The target was the ChsH2 C-terminal OB-fold domain-containing protein from Micrococcales.

Target sequence: MAIFPIVSDPATAEFLSAAERGVFLIVRDRHTGEFHDPTTDVTLDPENLEYVEASGAGTVVSWSIAHGRNADGTPKETAIGIVQLAEGPWWRCELLGAEPGENLTGRSVYADFIKTGPDATHSTEPSRESCRLFVGGVVG

Starting nanobody, numbered sequentially along the chain: EVQLVESGGGLVQAGGSLRLSCVASGIDVEKNVLAWYRQPPGNERDWVATIFEDITRYADSVKGRFTVSRDNAKNTLYLQMNSLEPEDTATYYCWDFENNIWGQGTLVTVSS

This is the structural model for those sequences.
């Protein structure tokens, strides 16, 4: 399950625009150097808050399996996780690429953006964001 | 012990090219999430590029000009920098996410 921010927020619009270019925006306080997640409204403190580009690297903090069904009626399992980004903030996203039955806690992931509607001439759907679990797993 | 050693920095004219190297020990560059960052003089350290397996991502400011790659046999990460601009002037660092280890950095100066 991908998380879709509500579109009318300026911070959400900026994040989605960058995601269309494959860029993961986060917010940095340039005074303290601290990072904040993409939903942070930089207009509340524009002298100190700025958008910056994140590495896309992160570690799974917690995760669960959502159980549902595909359109053809077959079972569907979706891994949903909270990831701590390398820059510090936590981010909720779908976790892809995991092996069945694998414990995902502590695994390295990197951000990848999956566009909805690969036929752009017919797409009116919002962009989707998802994280992918990195092969190679947790460092000890 | 994990160590990363950058090299290849120097002075270059705008429009020129450089290739940075990051020689790793104590890790396998093939398996880890690795990145390049840069710190312009007097500024914060900014993300440049990430490589994991065959997947690469780039900051907007460097897309189409910079290429990250690796040579698994030499356990070395590379950053090929083309069409350099004065705003690319910075100390460039390689970074291993899994161990949170940085190299010492290599200075790139782009003159106009």
């Amino acid at each position: 399950m991908a998380i879709f921010p509500i579109v009318s927020d300026p911070a959400t619009a900026e994040f989605l625009s960058a995601a269309e270019r494959g860029v993961f925006l986060i917010v940095r306080d340039r005074h303290t150097g601290e990072f904040h997640d993409p939903t942070t409204d930089v207009t509340l403190d524009p002298e100190n808050l700025e958008y910056v580009e994140a590495s896309g690297a992160g570690t799974v903090v917690s995760w669960s399996i959502a159980h549902g069904r595909n359109a053809d009626g077959t079972p569907k399992e979706t891994a949903i996780g909270i990831v701590q980004l390398a820059e510090g903030p936590w981010w909720r996203c779908e976790l892809l690429g995991a092996e069945p039955g694998e414990n995902l806690t502590g695994r390295s992931v990197y951000a990848d953006f999956i566009k909805t509607g690969p036929d752009a001439t017919h797409s009116t759907e919002p962009s989707r964001e998802s994280c992918r679990l990195f092969v190679g797993g947790v460092v000890g | 012990e994990v160590q990363l050693v950058e090299s290849g920095g120097g002075l270059v004219q705008a429009g020129g090219s450089l290739r940075l190297s990051c020689v790793a020990s104590g890790i396998d560059v093939e398996k880890n999430v690795l990145a390049w960052y840069r710190q312009p003089p007097g500024n914060e350290r900014d993300w440049v590029a990430t490589i994991f397996e065959d997947i690469t991502r780039y900051a907007d400011s460097v897309k189409g000009r910079f290429t990250v790659s690796r040579d698994n046999a030499k356990n070395t990460l590379y950053l090929q920098m083309n069409s350099l601009e004065p705003e690319d002037t910075a100390t460039y660092y390689c970074w291993d996410f899994e161990n949170n280890i940085w190299g010492q950095g290599t200075l790139v100066t782009v003159s106009s």

Nothing was measured at the bench; all structures and effects on binding were computed.

The first round put proline in place of the binder's Ile55 and glycine in place of Ala59, both in CDR2. Ile55 had rested against target Tyr110, while Ala59 only grazed target Glu53. The variant was predicted to bind much more weakly and could not be placed reliably. Both swaps alter backbone preferences, so either may have distorted the loop.

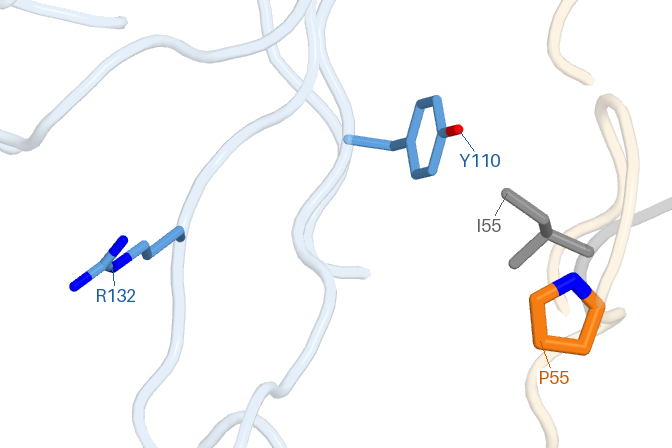
Proline (orange) in place of Ile55 (gray), with target Tyr110 and Arg132 (blue). These views use one predicted model apiece and draw its polar contacts as dashes; the text counts only contacts that most of the models share.

Next came tyrosine in place of Phe52 and proline in place of Arg57, again in CDR2. Phe52 had touched target Tyr110 and Phe134, and Arg57 target Phe113. This pair underperformed badly in silico. No dependable pose emerged, though proline could have disturbed the backbone as well as removing a long side chain.

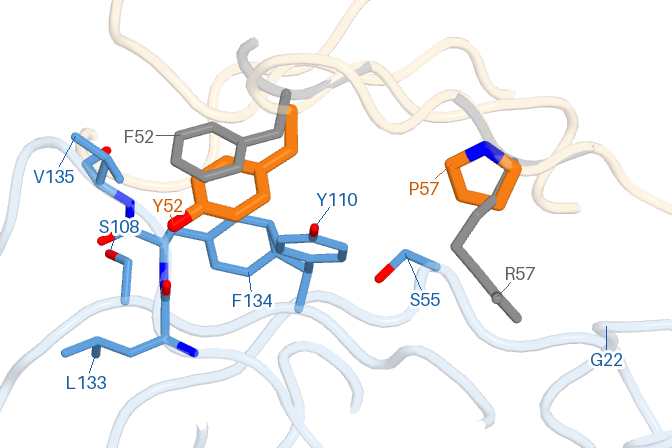
Tyrosine in place of Phe52 and proline in place of Arg57, overlaid on the parent pose near target Tyr110 and Phe134.

Alanine in place of Phe52 was then paired with tyrosine in place of Glu98, a CDR3 residue lying against target Val139. Predicted binding was about the same, and neither swap was kept. Ala52 still reached target Tyr110, now joined by the binder's Glu53, which perhaps offset the lost ring. Tyr98 only brushed target Ser108 and Gly137.

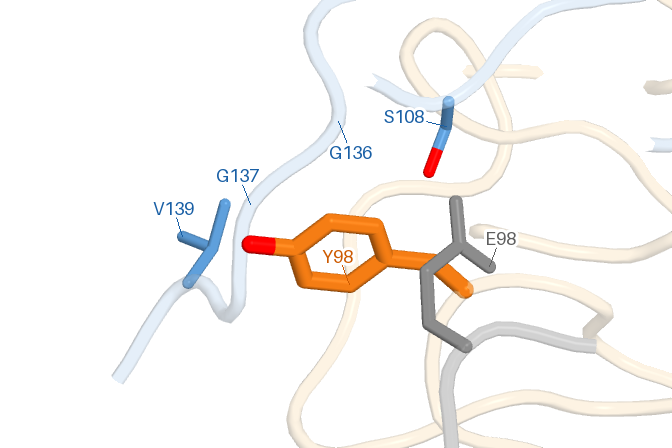
Tyrosine in place of Glu98, with target Ser108, Gly137 and Val139.

The fourth round tried tyrosine in place of Arg57 and glutamate in place of Phe97, whose CDR3 ring had covered target Ala57, Gly58, Ala86 and Ser108. Modelled binding was far weaker, with no trustworthy pose. A charge on that largely nonpolar patch could be costly, but losing the arginine might have mattered as much.

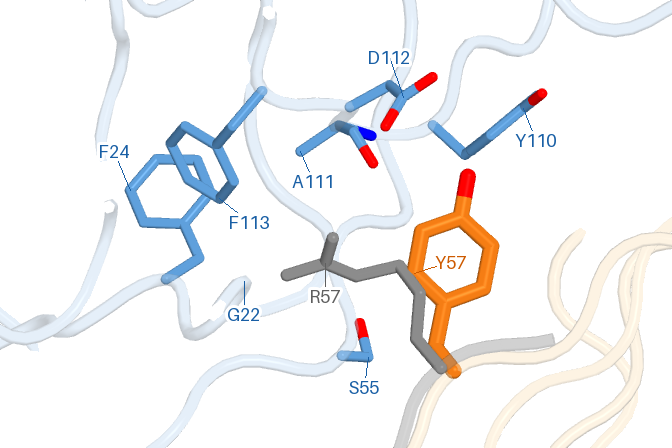
Tyrosine in place of Arg57, overlaid on the parent pose near target Tyr110, Asp112 and Phe113.

Isoleucine in place of Phe97 followed, with phenylalanine in place of Lys31, a CDR1 residue lacking any steady contact. The design underperformed in silico. Its placement was uncertain, but a branched side chain may have covered the patch around target Gly58 less well than a flat ring.

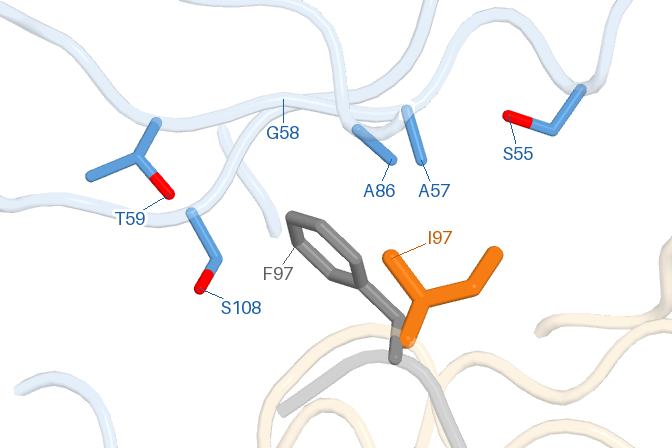
Isoleucine in place of Phe97, with target Ala57, Gly58 and Ala86.

Round six put tryptophan in place of Ile55 and serine in place of Arg57, changing the partners of target Tyr110 and Phe113. The variant was predicted to bind far more weakly. Without a reliable pose, crowding by tryptophan and the short reach of serine both remained plausible causes.

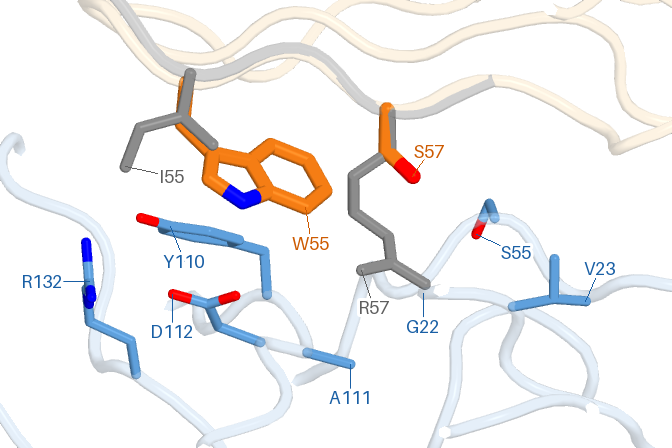
Tryptophan in place of Ile55 and serine in place of Arg57, overlaid on the parent pose near target Ser55 and Tyr110.

Asparagine in place of Lys31 was tested alone, still on the starting sequence. Computed binding was essentially unchanged, and the swap was set aside. Like lysine, asparagine found no lasting partner on the target.

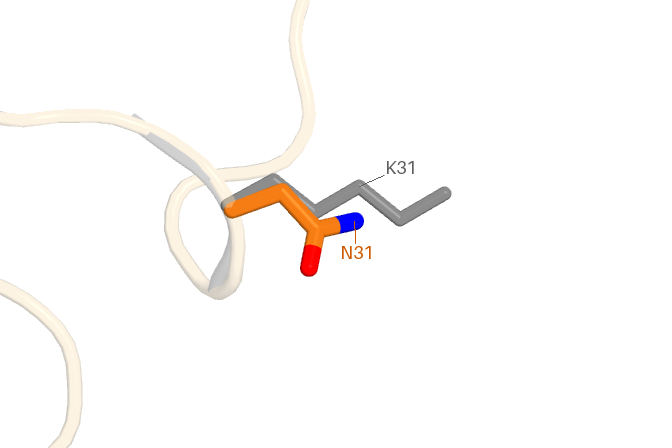
Asparagine in place of Lys31, with no target residue close enough to draw.

The eighth round introduced isoleucine in place of Val33, a CDR1 residue that just reached target Ala57. This design was predicted to bind more tightly and became the parent sequence. Ile33 sat against both Ala57 and Tyr110 of the target, and the binder's Arg57 gained a salt bridge to target Asp112. The extra carbon probably filled a small hydrophobic gap while preserving valine's branched shape.

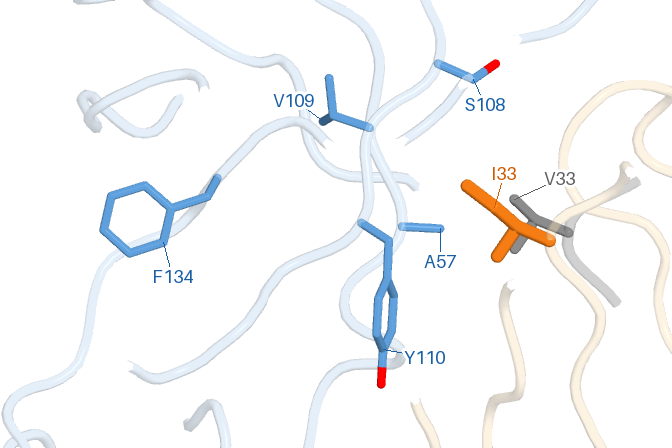
Isoleucine in place of Val33, with target Ala57, Ser108 and Tyr110.

Serine in place of Arg57 was then combined with tyrosine in place of Phe97. In this parent, Arg57 touched target Gly22 and Phe113, hydrogen-bonded to Tyr110 and the Ala111 backbone, and paired with Asp112; Phe97 covered its original patch. The variant underperformed by a wide margin in silico and had no convincing pose. Serine was unlikely to sustain that network, though the added tyrosine hydroxyl could also have contributed.

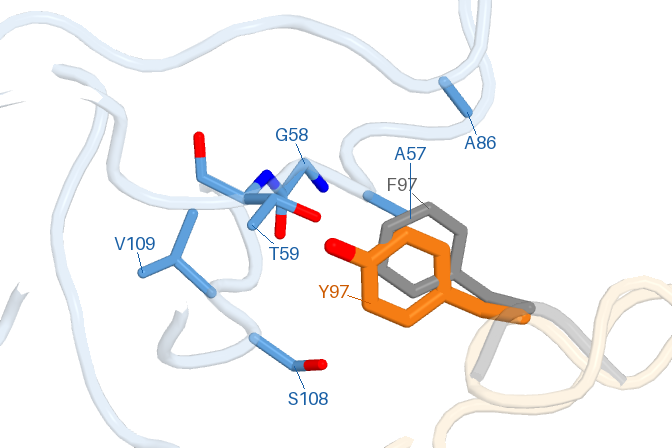
Tyrosine in place of Phe97, overlaid on the parent pose near target Ala57, Gly58 and Ala86.

Round ten brought asparagine in place of Lys31 and glutamine in place of the binder's Glu53 in CDR2, neither of which had a steady contact. The pair outperformed the parent sequence in silico and was carried forward. Asn31 skimmed target Val138 and Gln53 stayed free, while Arg57 exchanged its bonds to target Ala111 and Asp112 for one to the Ser55 backbone. These contacts did not readily explain the gain. Asn31 alone had been neutral, hinting at Gln53 or the combination, but that was on a different parent.

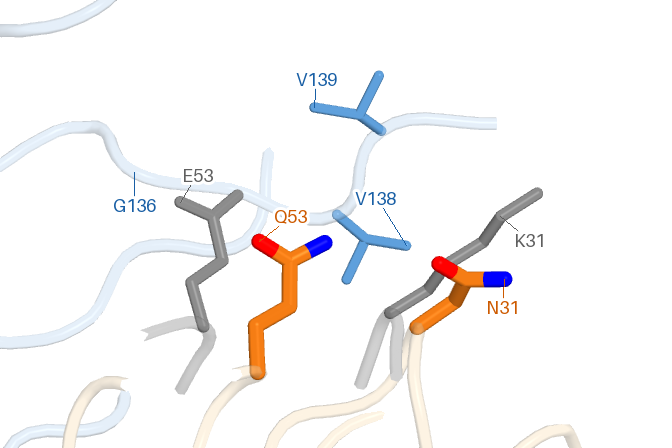
Asparagine in place of Lys31 and glutamine in place of Glu53, with target Gly136, Val138 and Val139.

Next, tyrosine in place of Ala59 enlarged a residue in glancing contact with target Glu53. Predicted binding fell sharply. Tyr59 engaged that glutamate no better, and despite new CDR2 contacts, two framework interactions disappeared: Glu44 against target Arg28, and the salt bridge from Asp60 to target Arg21. The bulky ring may have shifted how the framework sat.

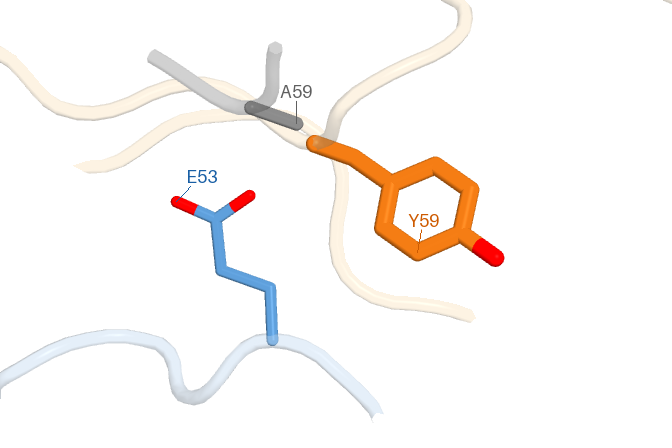
Tyrosine in place of Ala59, with target Glu53.

The twelfth round put valine in place of Phe52 and histidine in place of Ile55. Both old residues had leaned on target Tyr110, with Phe52 also reaching Gly136 and Val138. The design was predicted to bind more tightly and took over as the parent sequence. Both new residues kept the Tyr110 contact; His55 also met target Asp112 and hydrogen-bonded to the Ala111 backbone, while the binder's Asp60 picked up target Val23. Histidine's ability to pack and hydrogen-bond at once probably suited this polar edge, although neither swap was isolated.

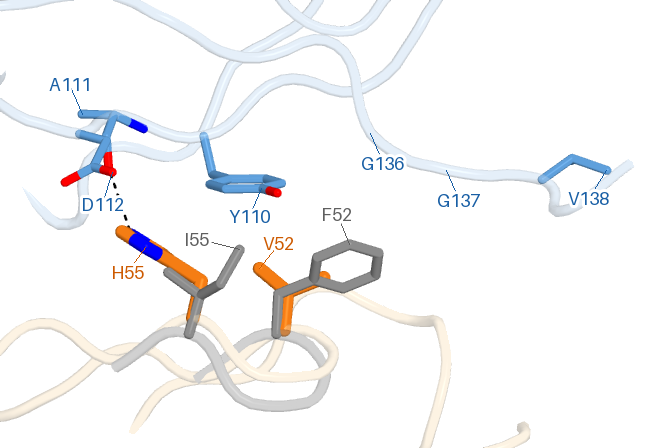
Valine in place of Phe52 and histidine in place of Ile55, with target Tyr110, Ala111 and Asp112.

Threonine in place of Asp28 and glutamate in place of Asp54 changed CDR1 and CDR2 positions with no persistent target contact. The variant performed about as well as its parent in silico and was not adopted. Both new side chains also stayed unengaged, which likely explained the tie.

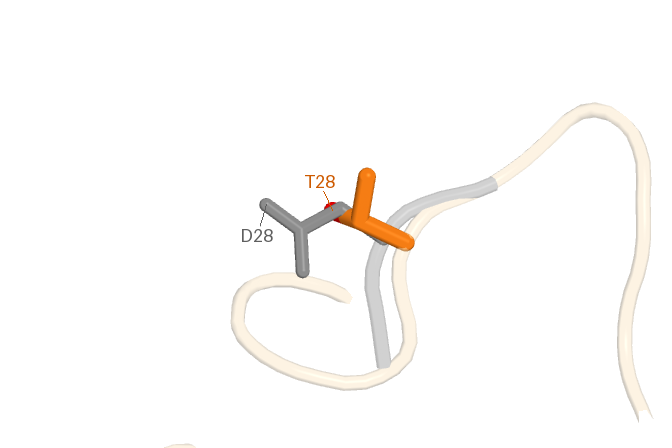
Threonine in place of Asp28, with no target residue near enough to show.

Then came isoleucine in place of Val52, beside target Tyr110, and histidine in place of Phe97, over target Ala57, Gly58 and Ala86. Predicted binding held level, so the parent sequence stood. Ile52 kept its contact, and His97 lay on target Ala57 and Gly58, hydrogen-bonding to Thr59 and the Gly58 backbone. However, the binder's Glu98 lost its hydrogen bond and packing with target Ser108, so gains and losses may have cancelled.

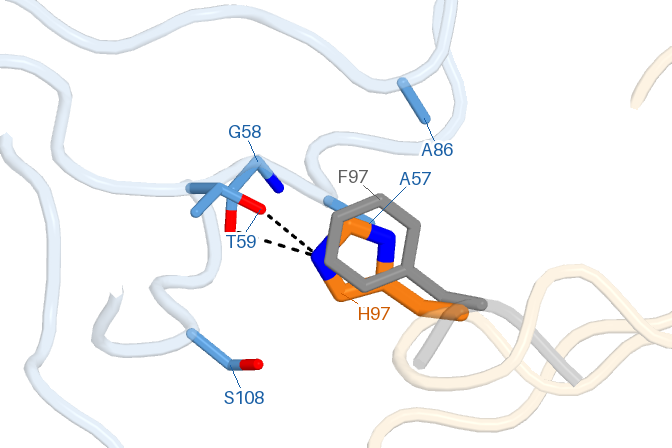
Histidine in place of Phe97, with target Ala57, Gly58 and Thr59.

Tyrosine in place of Val52 restored a ring beside target Tyr110. This made no appreciable difference in silico, and valine stayed. Tyr52 kept that contact and hydrogen-bonded to the target's Gly137 backbone, but His55, Arg57 and Asp60 of the binder each gave up an interaction, perhaps the price of fitting the ring.

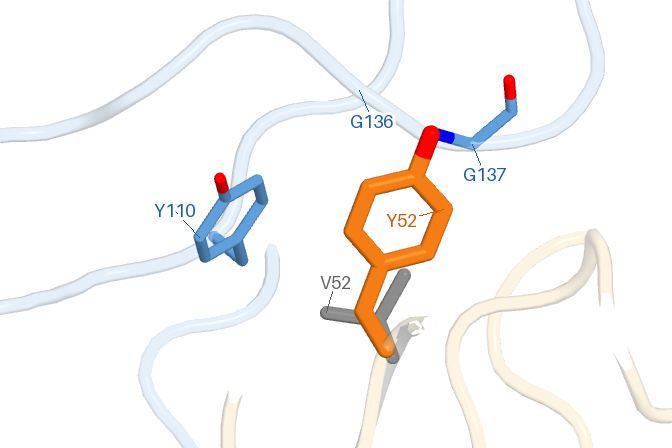
Tyrosine in place of Val52, with target Tyr110, Gly136 and Gly137.

Round sixteen combined tyrosine in place of Arg57 with isoleucine in place of Phe97. The arginine had hydrogen-bonded to the backbone of target Ala54 and Ser55, and the phenylalanine had covered target Ala57, Gly58 and Ala86. The variant was predicted to bind much more weakly. Tyr57 bonded to the target's Ala111 backbone instead, Ile97 missed Gly58, and the binder's Trp95 lost target Ala57. His55 and Asp60 of the binder also shed contacts, and a new hydrogen bond from its Tyr37 to target Glu87 apparently could not compensate.

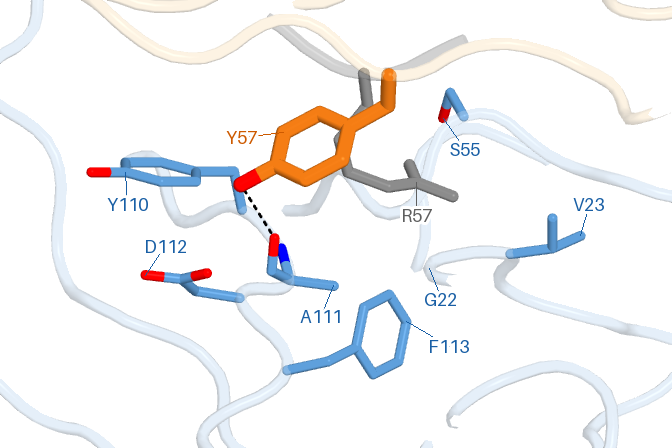
Tyrosine in place of Arg57, with target Ser55, Tyr110 and Ala111.

The best design came from round twelve and far outperformed the start in silico, carrying Asn31, Ile33, Val52, Gln53 and His55.

Final sequence: EVQLVESGGGLVQAGGSLRLSCVASGIDVENNILAWYRQPPGNERDWVATIVQDHTRYADSVKGRFTVSRDNAKNTLYLQMNSLEPEDTATYYCWDFENNIWGQGTLVTVSS

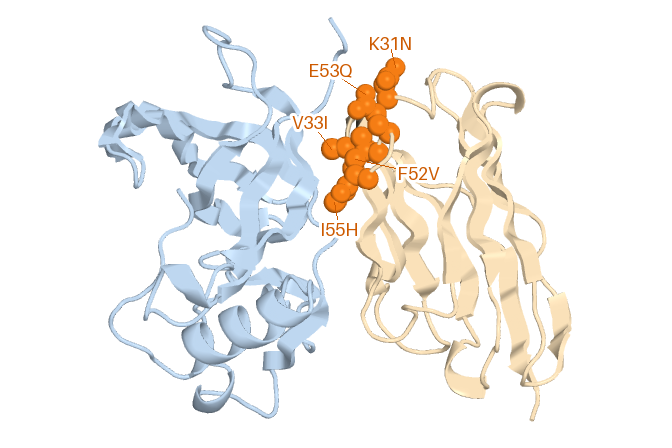
The final complex, with the target pale blue, the binder pale orange and the changed side chains as orange spheres.

Taken together, the predictions favored hydrophobic cover for target Ala57, Ala86 and Tyr110, supplied by the binder's Ile33, Val52, Trp95 and Phe97. Position 52 tolerated a range of sizes, whereas 97 seemed best served by phenylalanine or histidine. Around this core, they favored side chains able to hydrogen-bond to the target's backbone: His55 to Ala111, Arg57 to Ala54 and Ser55, and Thr50 to Ser55. The framework, never varied, added Glu44 and Asp46 at target Arg28, Trp47 across target residues 53 to 55, Asp60 at target Val23 and Glu53, and Lys63 at target Arg21. The predictions argued against bulk at binder position 59 and, less certainly because those swaps came in pairs, against proline in CDR2, glutamate, isoleucine or tyrosine at 97, and replacing Arg57.